Designing a nanobody against an Eikenella DUF995 protein

The target, a DUF995 domain-containing protein from Eikenella, possibly a single domain of it: MKKYFILLLLSVSLSTAAMPDINFSGNWSWASKPLWRSPENLYSFTLNLIQQGNTVSGEWAHIQSDNIIKAHGKVRGYIQHGRLTLEYCTENSGNLYKYKPCPQYEQFNGYYVLQSDGHLQEYIQNSTKPSVYHPSLNYNKQ

The starting nanobody: QVQLQESGGGLVQPGGSLRLSCAASGTDYVFRFMGWYRQAPGKERELVASIDKINIPFYAESVEGRFTISRDNVKNTLYLQMNSLKPEDTAMYYCRDYTTDSWGQGTQVTVSS

In silico complex, binder last:
Amino acid sequence: MKKYFILLLLSVSLSTAAMPDINFSGNWSWASKPLWRSPENLYSFTLNLIQQGNTVSGEWAHIQSDNIIKAHGKVRGYIQHGRLTLEYCTENSGNLYKYKPCPQYEQFNGYYVLQSDGHLQEYIQNSTKPSVYHPSLNYNKQ
Amino acid sequence: QVQLQESGGGLVQPGGSLRLSCAASGTDYVFRFMGWYRQAPGKERELVASIDKINIPFYAESVEGRFTISRDNVKNTLYLQMNSLKPEDTAMYYCRDYTTDSWGQGTQVTVSS
């Protein structure tokens, strides 16, 4: 909904004396809309983050219906100018296909911001215009 | 709003192969959380394969090892390579963009001798 429009926060916060507390810690979740009468098609992606200063660590999970974890792993990252940048690695938990196995991390080509409504908004880098980013998953805090 | 259009369906013999395409239109390329679903007559629409934002694919057990989901970021196109097709793969196949909850119109796949 509110693609913020982080633009307003970013433009203001970068030059003002009062910055909001930026705290990415939390259990963040995005879920697909379920199909009518077909809950096994529900997907969710979760980020369980712990912020310590300007560094962030935590875990990610890709969950299918009935809380079946299809993939999971670890994240680490840092905060710069109100934007969180993460790296991902995968811990094998079933029949999942590869990304770099932990502890080898792979850079996520994007960033995250906290929206004023309390959501965590993910942005993904455009593949042919590297200075352009598009909104992607919008996470609720659990 | 992303508009999605599937293509590549058709009639094929058992053991054959098809490659489905799902073109996303209207804007610059954006990598998204995407999936393929199928619906056979009289059955519920079911997940076939998905690919998440960090390029991790998932497959239904019935298609694992035979189908491959992939994406061309330059062409903004999602693919489903279907090998070793069986009569039970006969269905209307749909692509879905989970980010916007958008669906295509579908492309028919019929596997029959």

The site was an aromatic-rich stretch of target strands, including Trp30, Tyr43, Phe45, Trp60, His62 and Tyr88, bordered by loops. The nanobody covered it with all three CDRs and some framework. Numbering is sequential along each chain and follows no antibody scheme. All structures and outcomes here were computed, and none comes from an assay.

Round 1. F58T replaced a CDR2 ring that lay against target His62, Lys70 and Leu96. It was predicted to benefit binding and gave the new working design. Thr58 kept the Lys70 contact and hydrogen-bonded to target Tyr43, suggesting that a smaller, polar side chain suited this spot.

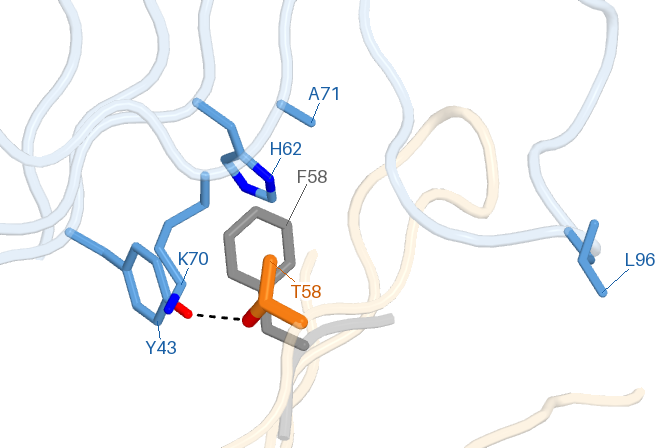
F58T near target Tyr43, His62 and Lys70, with the old side chain gray, the new one orange and target residues blue. Only one of the repeated predictions is pictured each time, with dashes for its possible hydrogen bonds; the text counts only contacts that most of the models share.

Round 2. D28E+K53H+I54L changed Asp28, salt-bridged to target Lys129; Lys53, which paired with target Glu122 and hydrogen-bonded to Tyr88 and Tyr112; and Ile54, against target Trp60 and Tyr88. Per the model, the set probably lowered affinity, and it was dropped. Glu28 kept its salt bridge and Leu54 gained contacts, but His53 lost the ion pair and both tyrosine bonds, a plausible cost.

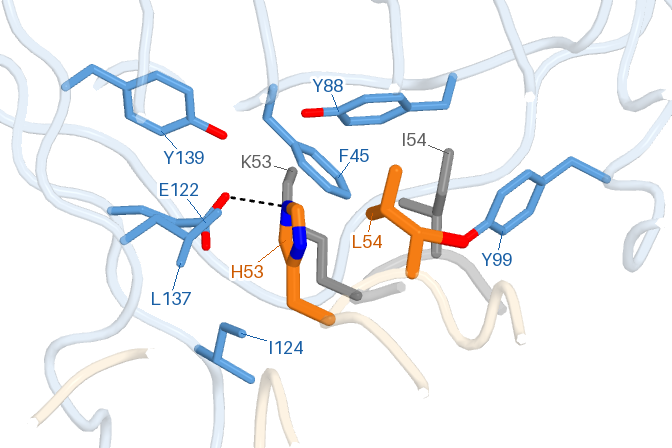
K53H and I54L near target Phe45, Tyr88, Tyr99 and Glu122.

Round 3. K53T altered that lysine alone, whose stem also lay along target Phe45, Phe108 and Leu137. The variant was expected to underperform the working design and was set aside. Thr53 touched only Phe45 and Leu137, apparently too short to reach the polar partners and offering little in exchange.

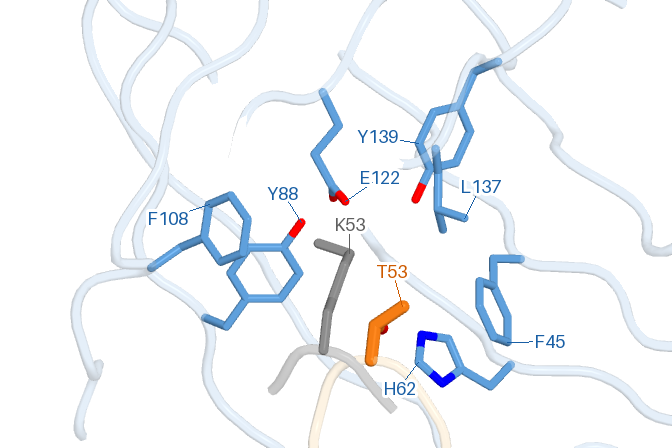
K53T near target Phe45, Tyr88, Glu122 and Leu137.

Round 4. V30S+K53L+T99N+D101W changed Lys53 together with Val30, against target Ile124, Asn126 and His134; Thr99, against target Ser136; and Asp101, salt-bridged to target Lys33. The combination was predicted to be highly detrimental and was discarded. No reliable complex emerged. Removing the binder's half of two salt bridges may have contributed.

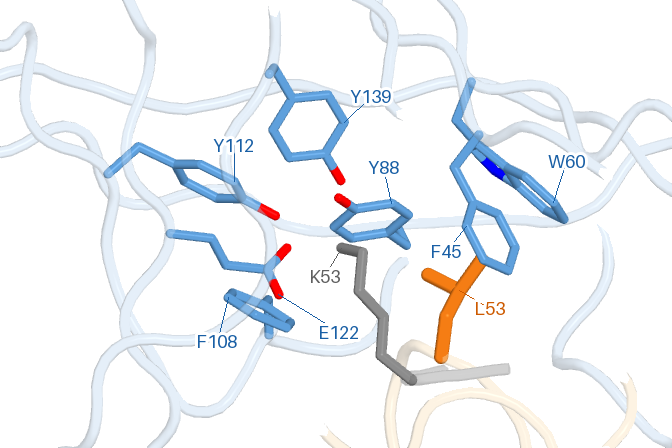
K53L near target Phe45, Tyr88, Tyr112 and Glu122.

Round 5. F33L+K53L+R96S replaced Lys53 again, plus Phe33, nestled among target Trp30, Phe45 and His62, and Arg96, bonded to the target's Lys33 backbone. Modelled affinity fell, so the working design stood. Leu33 settled against target Tyr43 and Phe45, Leu53 made only nonpolar contacts, and Ser96 had no stable partner. The lost polar bonds were a likely cause.

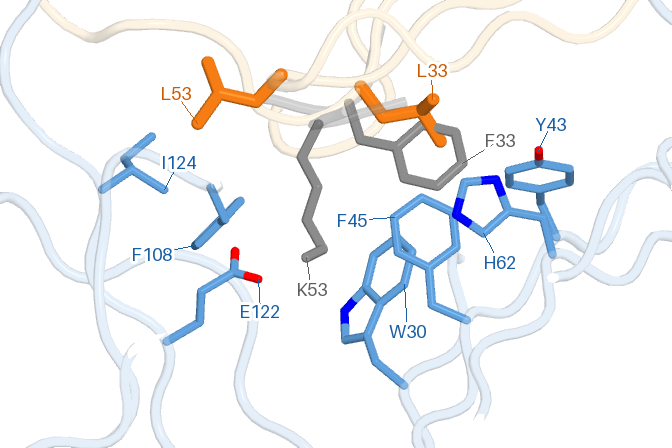
K53L and F33L near target Trp30, Tyr43, Phe45 and Glu122.

Round 6. D28P+F33V+S50N+R96M changed Phe33 and Arg96, along with Ser50, beside target Tyr43, and Asp28, whose backbone bonded to target His134. The variant was expected to fall far behind and was not kept. Its placement was too uncertain to read contacts. Proline lacks a backbone NH and valine fills less space than phenylalanine, so either might have hurt.

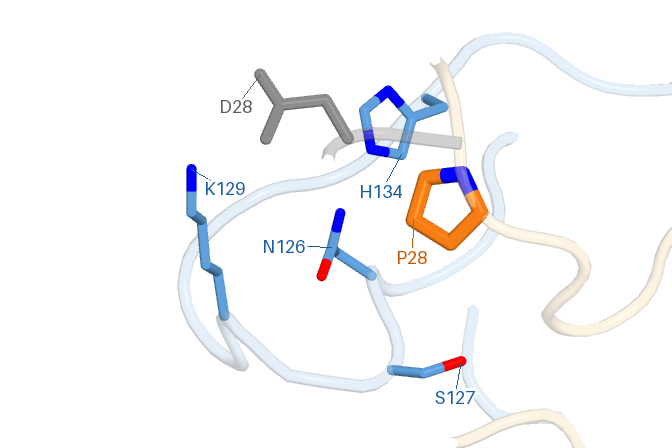
D28P, laid onto the earlier design's pose, near target Lys129 and His134.

Round 7. S50R+N55Y+T58G altered three CDR2 residues: Ser50 at target Tyr43, Asn55 at target Tyr99, and Thr58 at target Tyr43 and Lys70. The trio was predicted to harm binding badly and was rejected. The model found no convincing pose; perhaps arginine crowded a spot sized for serine, while glycine loosened the chain.

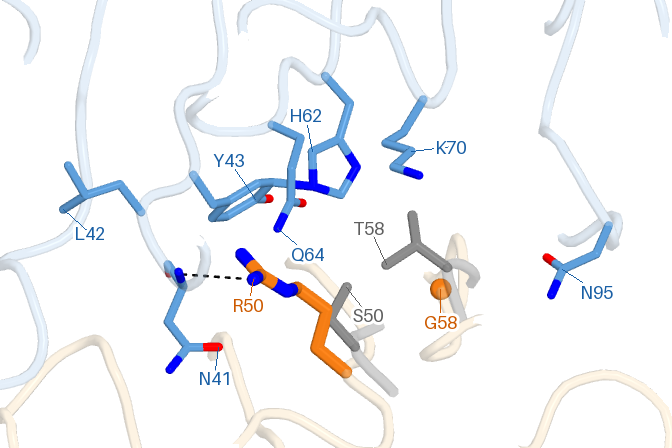
S50R and T58G near target Tyr43, His62 and Lys70.

Round 8. V30A+F33L+Y98D trimmed Val30 and Phe33 and replaced CDR3 Tyr98, which rested on target Trp30, Ser32 and Tyr43. Computed affinity dropped sharply, and nothing was retained. Again the binder had no dependable position. Leu33 had allowed one in round 5, which cast more suspicion on the other replacements, particularly a carboxylate facing aromatic rings.

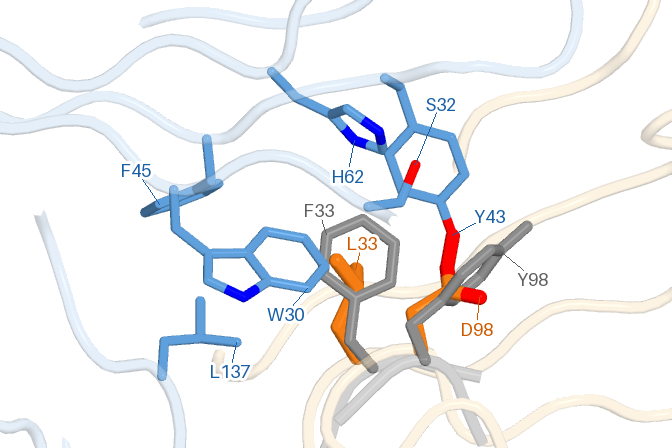
F33L and Y98D near target Trp30, Tyr43 and Phe45.

Round 9. V30E+I54L+N55D+T99V changed Val30 at the target's Asn126 loop, Ile54 at target Trp60 and Tyr88, Asn55 at target Tyr99, and Thr99 at target Ser136. This variant was expected to outbind the working design and took its place. Glu30 hydrogen-bonded to target Asn126 and Ser127, Asp55 paired with target Lys98, Leu54 also reached target Phe45 and Tyr99, and Val99 stayed on Ser136. Polar bonds at the rim and fuller packing inside could both have helped.

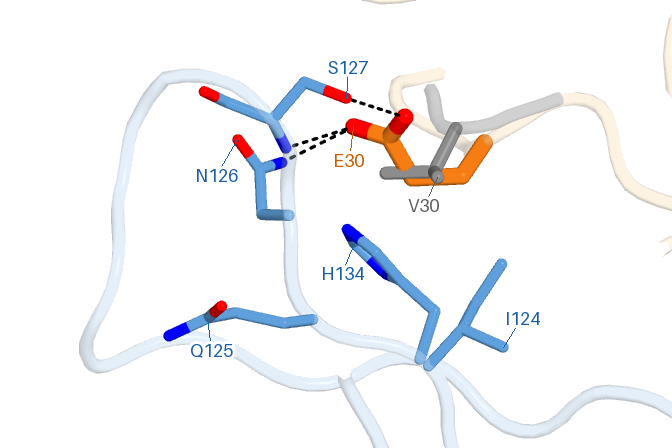
V30E near target Ile124, Asn126, Ser127 and His134.

Round 10. T58Q lengthened a residue that now touched only target Lys70. It was predicted to be neutral, and threonine stayed. Gln58 made the same contact, so the position seemed to accept either polar side chain.

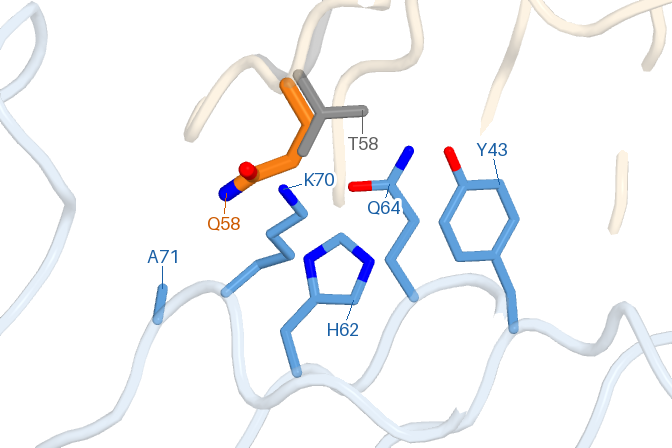
T58Q near target Tyr43, Gln64 and Lys70.

Round 11. F31M+R32M+F33I replaced CDR1 Phe31, which had no regular partner; Arg32, against target Ile124; and Phe33, against target Trp30, Tyr43 and His62. Per the model, affinity probably did not change, and the set was not adopted. Met31 remained unengaged, Met32 added target Phe108 and Ser136, and Ile33 traded His62 for Leu137. Binder Ser50 lost a hydrogen bond to Tyr43, so gains and losses may have cancelled.

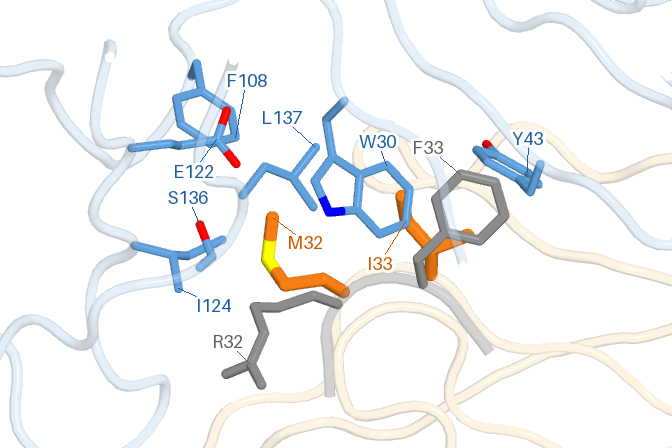
R32M and F33I near target Trp30, Tyr43, Phe108 and Ile124.

Round 12. R32N+K53P+P57I changed Arg32 at target Ile124; Lys53, now bonded to target Glu122, Tyr88, Tyr112 and Tyr139; and Pro57, which grazed target Tyr97. The variant was expected to bind better and became the working design. Asn32 hydrogen-bonded to target Ser136, Pro53 touched only target Phe45, and Ile57 made no lasting contact. The contacts hardly explained a gain, given the lysine bonds surrendered. Proline may have favorably stiffened CDR2, but it was never tried alone.

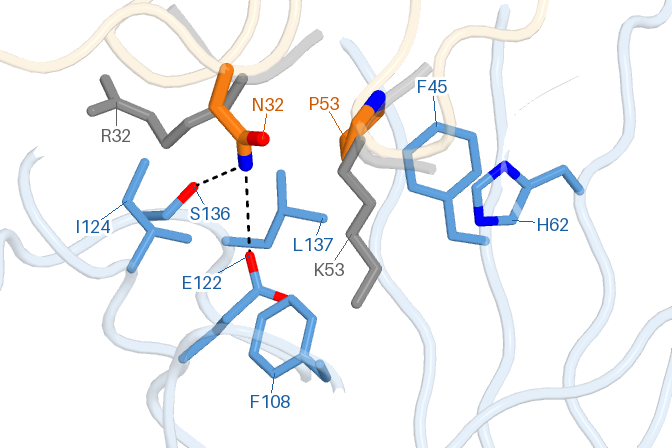
K53P and R32N near target Phe45, Glu122, Ile124 and Ser136.

Round 13. E30T+N32Q+P53K+T58I restored the lysine in place of Pro53, on target Phe45, and changed Glu30, Asn32 and Thr58, then hydrogen-bonded to target Ser127, Ser136 and Gln64 respectively. The set was predicted to be detrimental and was dropped. Lys53 recovered its network and Thr30 still held Ser127, but Gln32 and Ile58 lost their hydrogen bonds. Those losses may have outweighed the lysine's return.

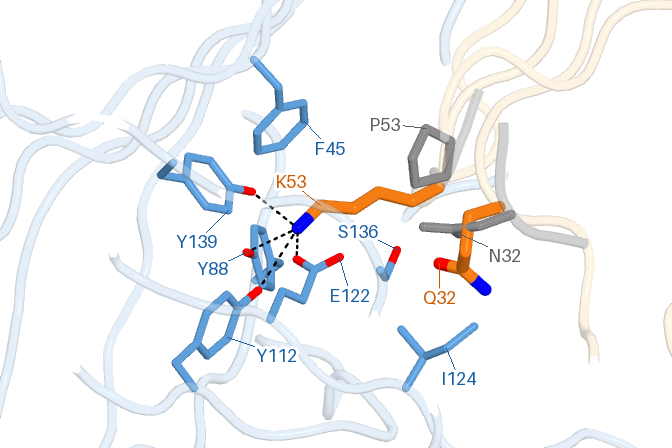
P53K and N32Q near target Tyr88, Glu122, Ile124 and Ser136.

Round 14. L54F enlarged a leucine lying among target Trp60, His62, Lys98 and Tyr99. The model indicated a probable boost in affinity, and the replacement was carried forward. Phe54 kept the backbone hydrogen bond to Lys98 and added target Tyr88, while binder Ile56 reached His62. A ring likely filled this aromatic pocket more completely.

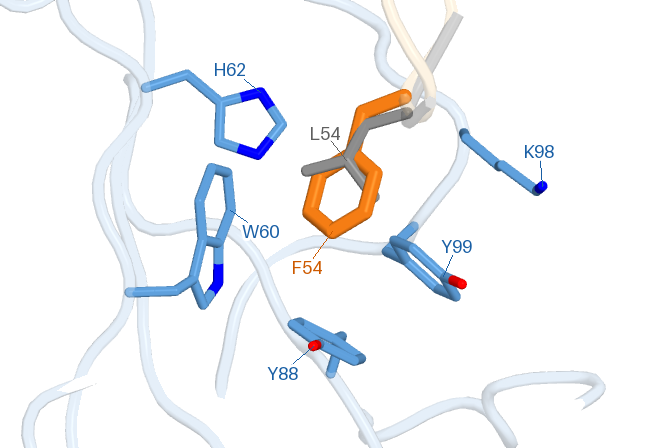
L54F near target Trp60, His62, Tyr88 and Tyr99.

Round 15. D52E+I56V+Y98R changed Asp52, hydrogen-bonded to target His62; Ile56, against target His62, Ala71 and Tyr97; and Tyr98, on target Trp30 and Tyr43. The variant was expected to trail badly and was discarded. It could not be placed with confidence. As in round 8, a charge had displaced Tyr98, though the accompanying replacements left the cause open.

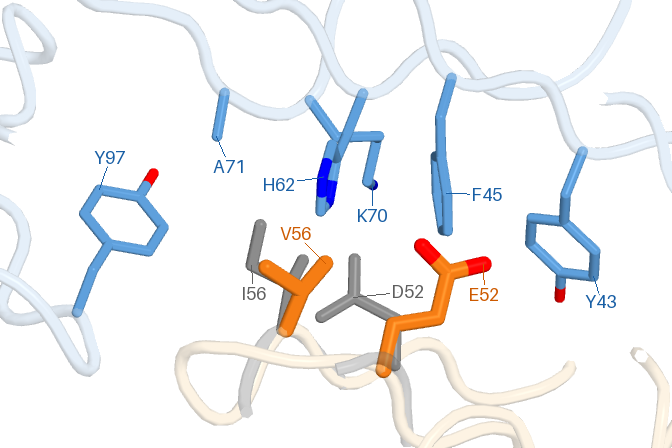
I56V and D52E, laid onto the earlier design's pose, near target Phe45, His62, Ala71 and Tyr97.

Round 16. D52N removed the charge from Asp52, which touched target Phe45 besides bonding to His62. It was predicted to weaken binding, and aspartate stayed. Asn52 touched His62 without the hydrogen bond, and binder Phe54 lost its backbone bond to target Lys98. The carboxylate probably anchored this part of CDR2.

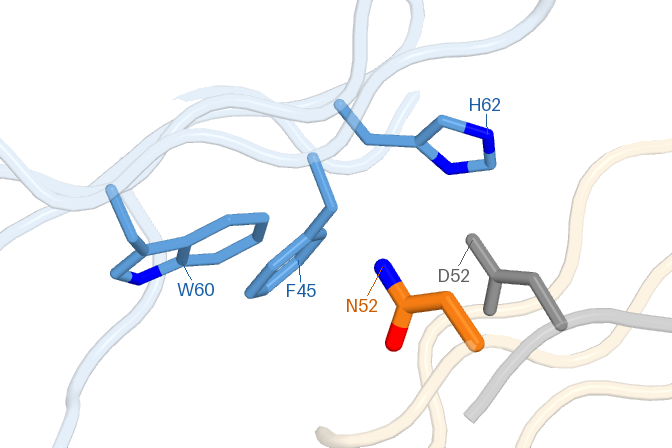
D52N near target Phe45, Trp60 and His62.

The best design overall came from round 14 and carried V30E+R32N+K53P+I54F+N55D+P57I+F58T+T99V. It was predicted to bind far better than the start, with a confidently modelled interface.

Its sequence: QVQLQESGGGLVQPGGSLRLSCAASGTDYEFNFMGWYRQAPGKERELVASIDPFDIITYAESVEGRFTISRDNVKNTLYLQMNSLKPEDTAMYYCRDYVTDSWGQGTQVTVSS

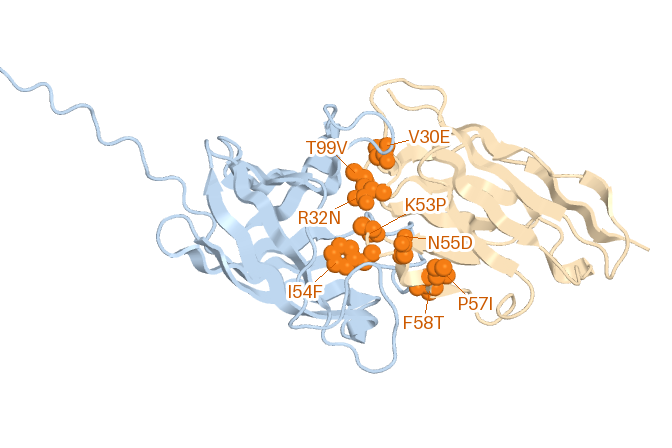
The final complex, with the target pale blue, the binder pale orange and side chains that differ from the start as orange spheres.

For this target, the predictions favored hydrophobic packing in the middle and well-placed polar groups around it. The clearest preferences, each from a lone replacement, were in the binder's CDR2: phenylalanine at 54 for the target's Trp60, Tyr88 and Tyr99 pocket, aspartate at 52 for target His62, and a polar residue over phenylalanine at 58. Binder position 53 did well with lysine reaching target Glu122 or, alongside Asn32 and Ile57, with proline.

On less direct evidence, they favored binder Tyr98 and a sizeable hydrophobe at 33 over target Trp30 and Tyr43, with Glu30 and Asn32 bonding to target Ser127 and Ser136. Binder Arg96 and Asp101 held target Lys33 and seemed worth keeping. The predictions argued against threonine at binder position 53 and asparagine at 52 and, from combined replacements only, against histidine or leucine at 53, larger residues at 50 and a charge at 98.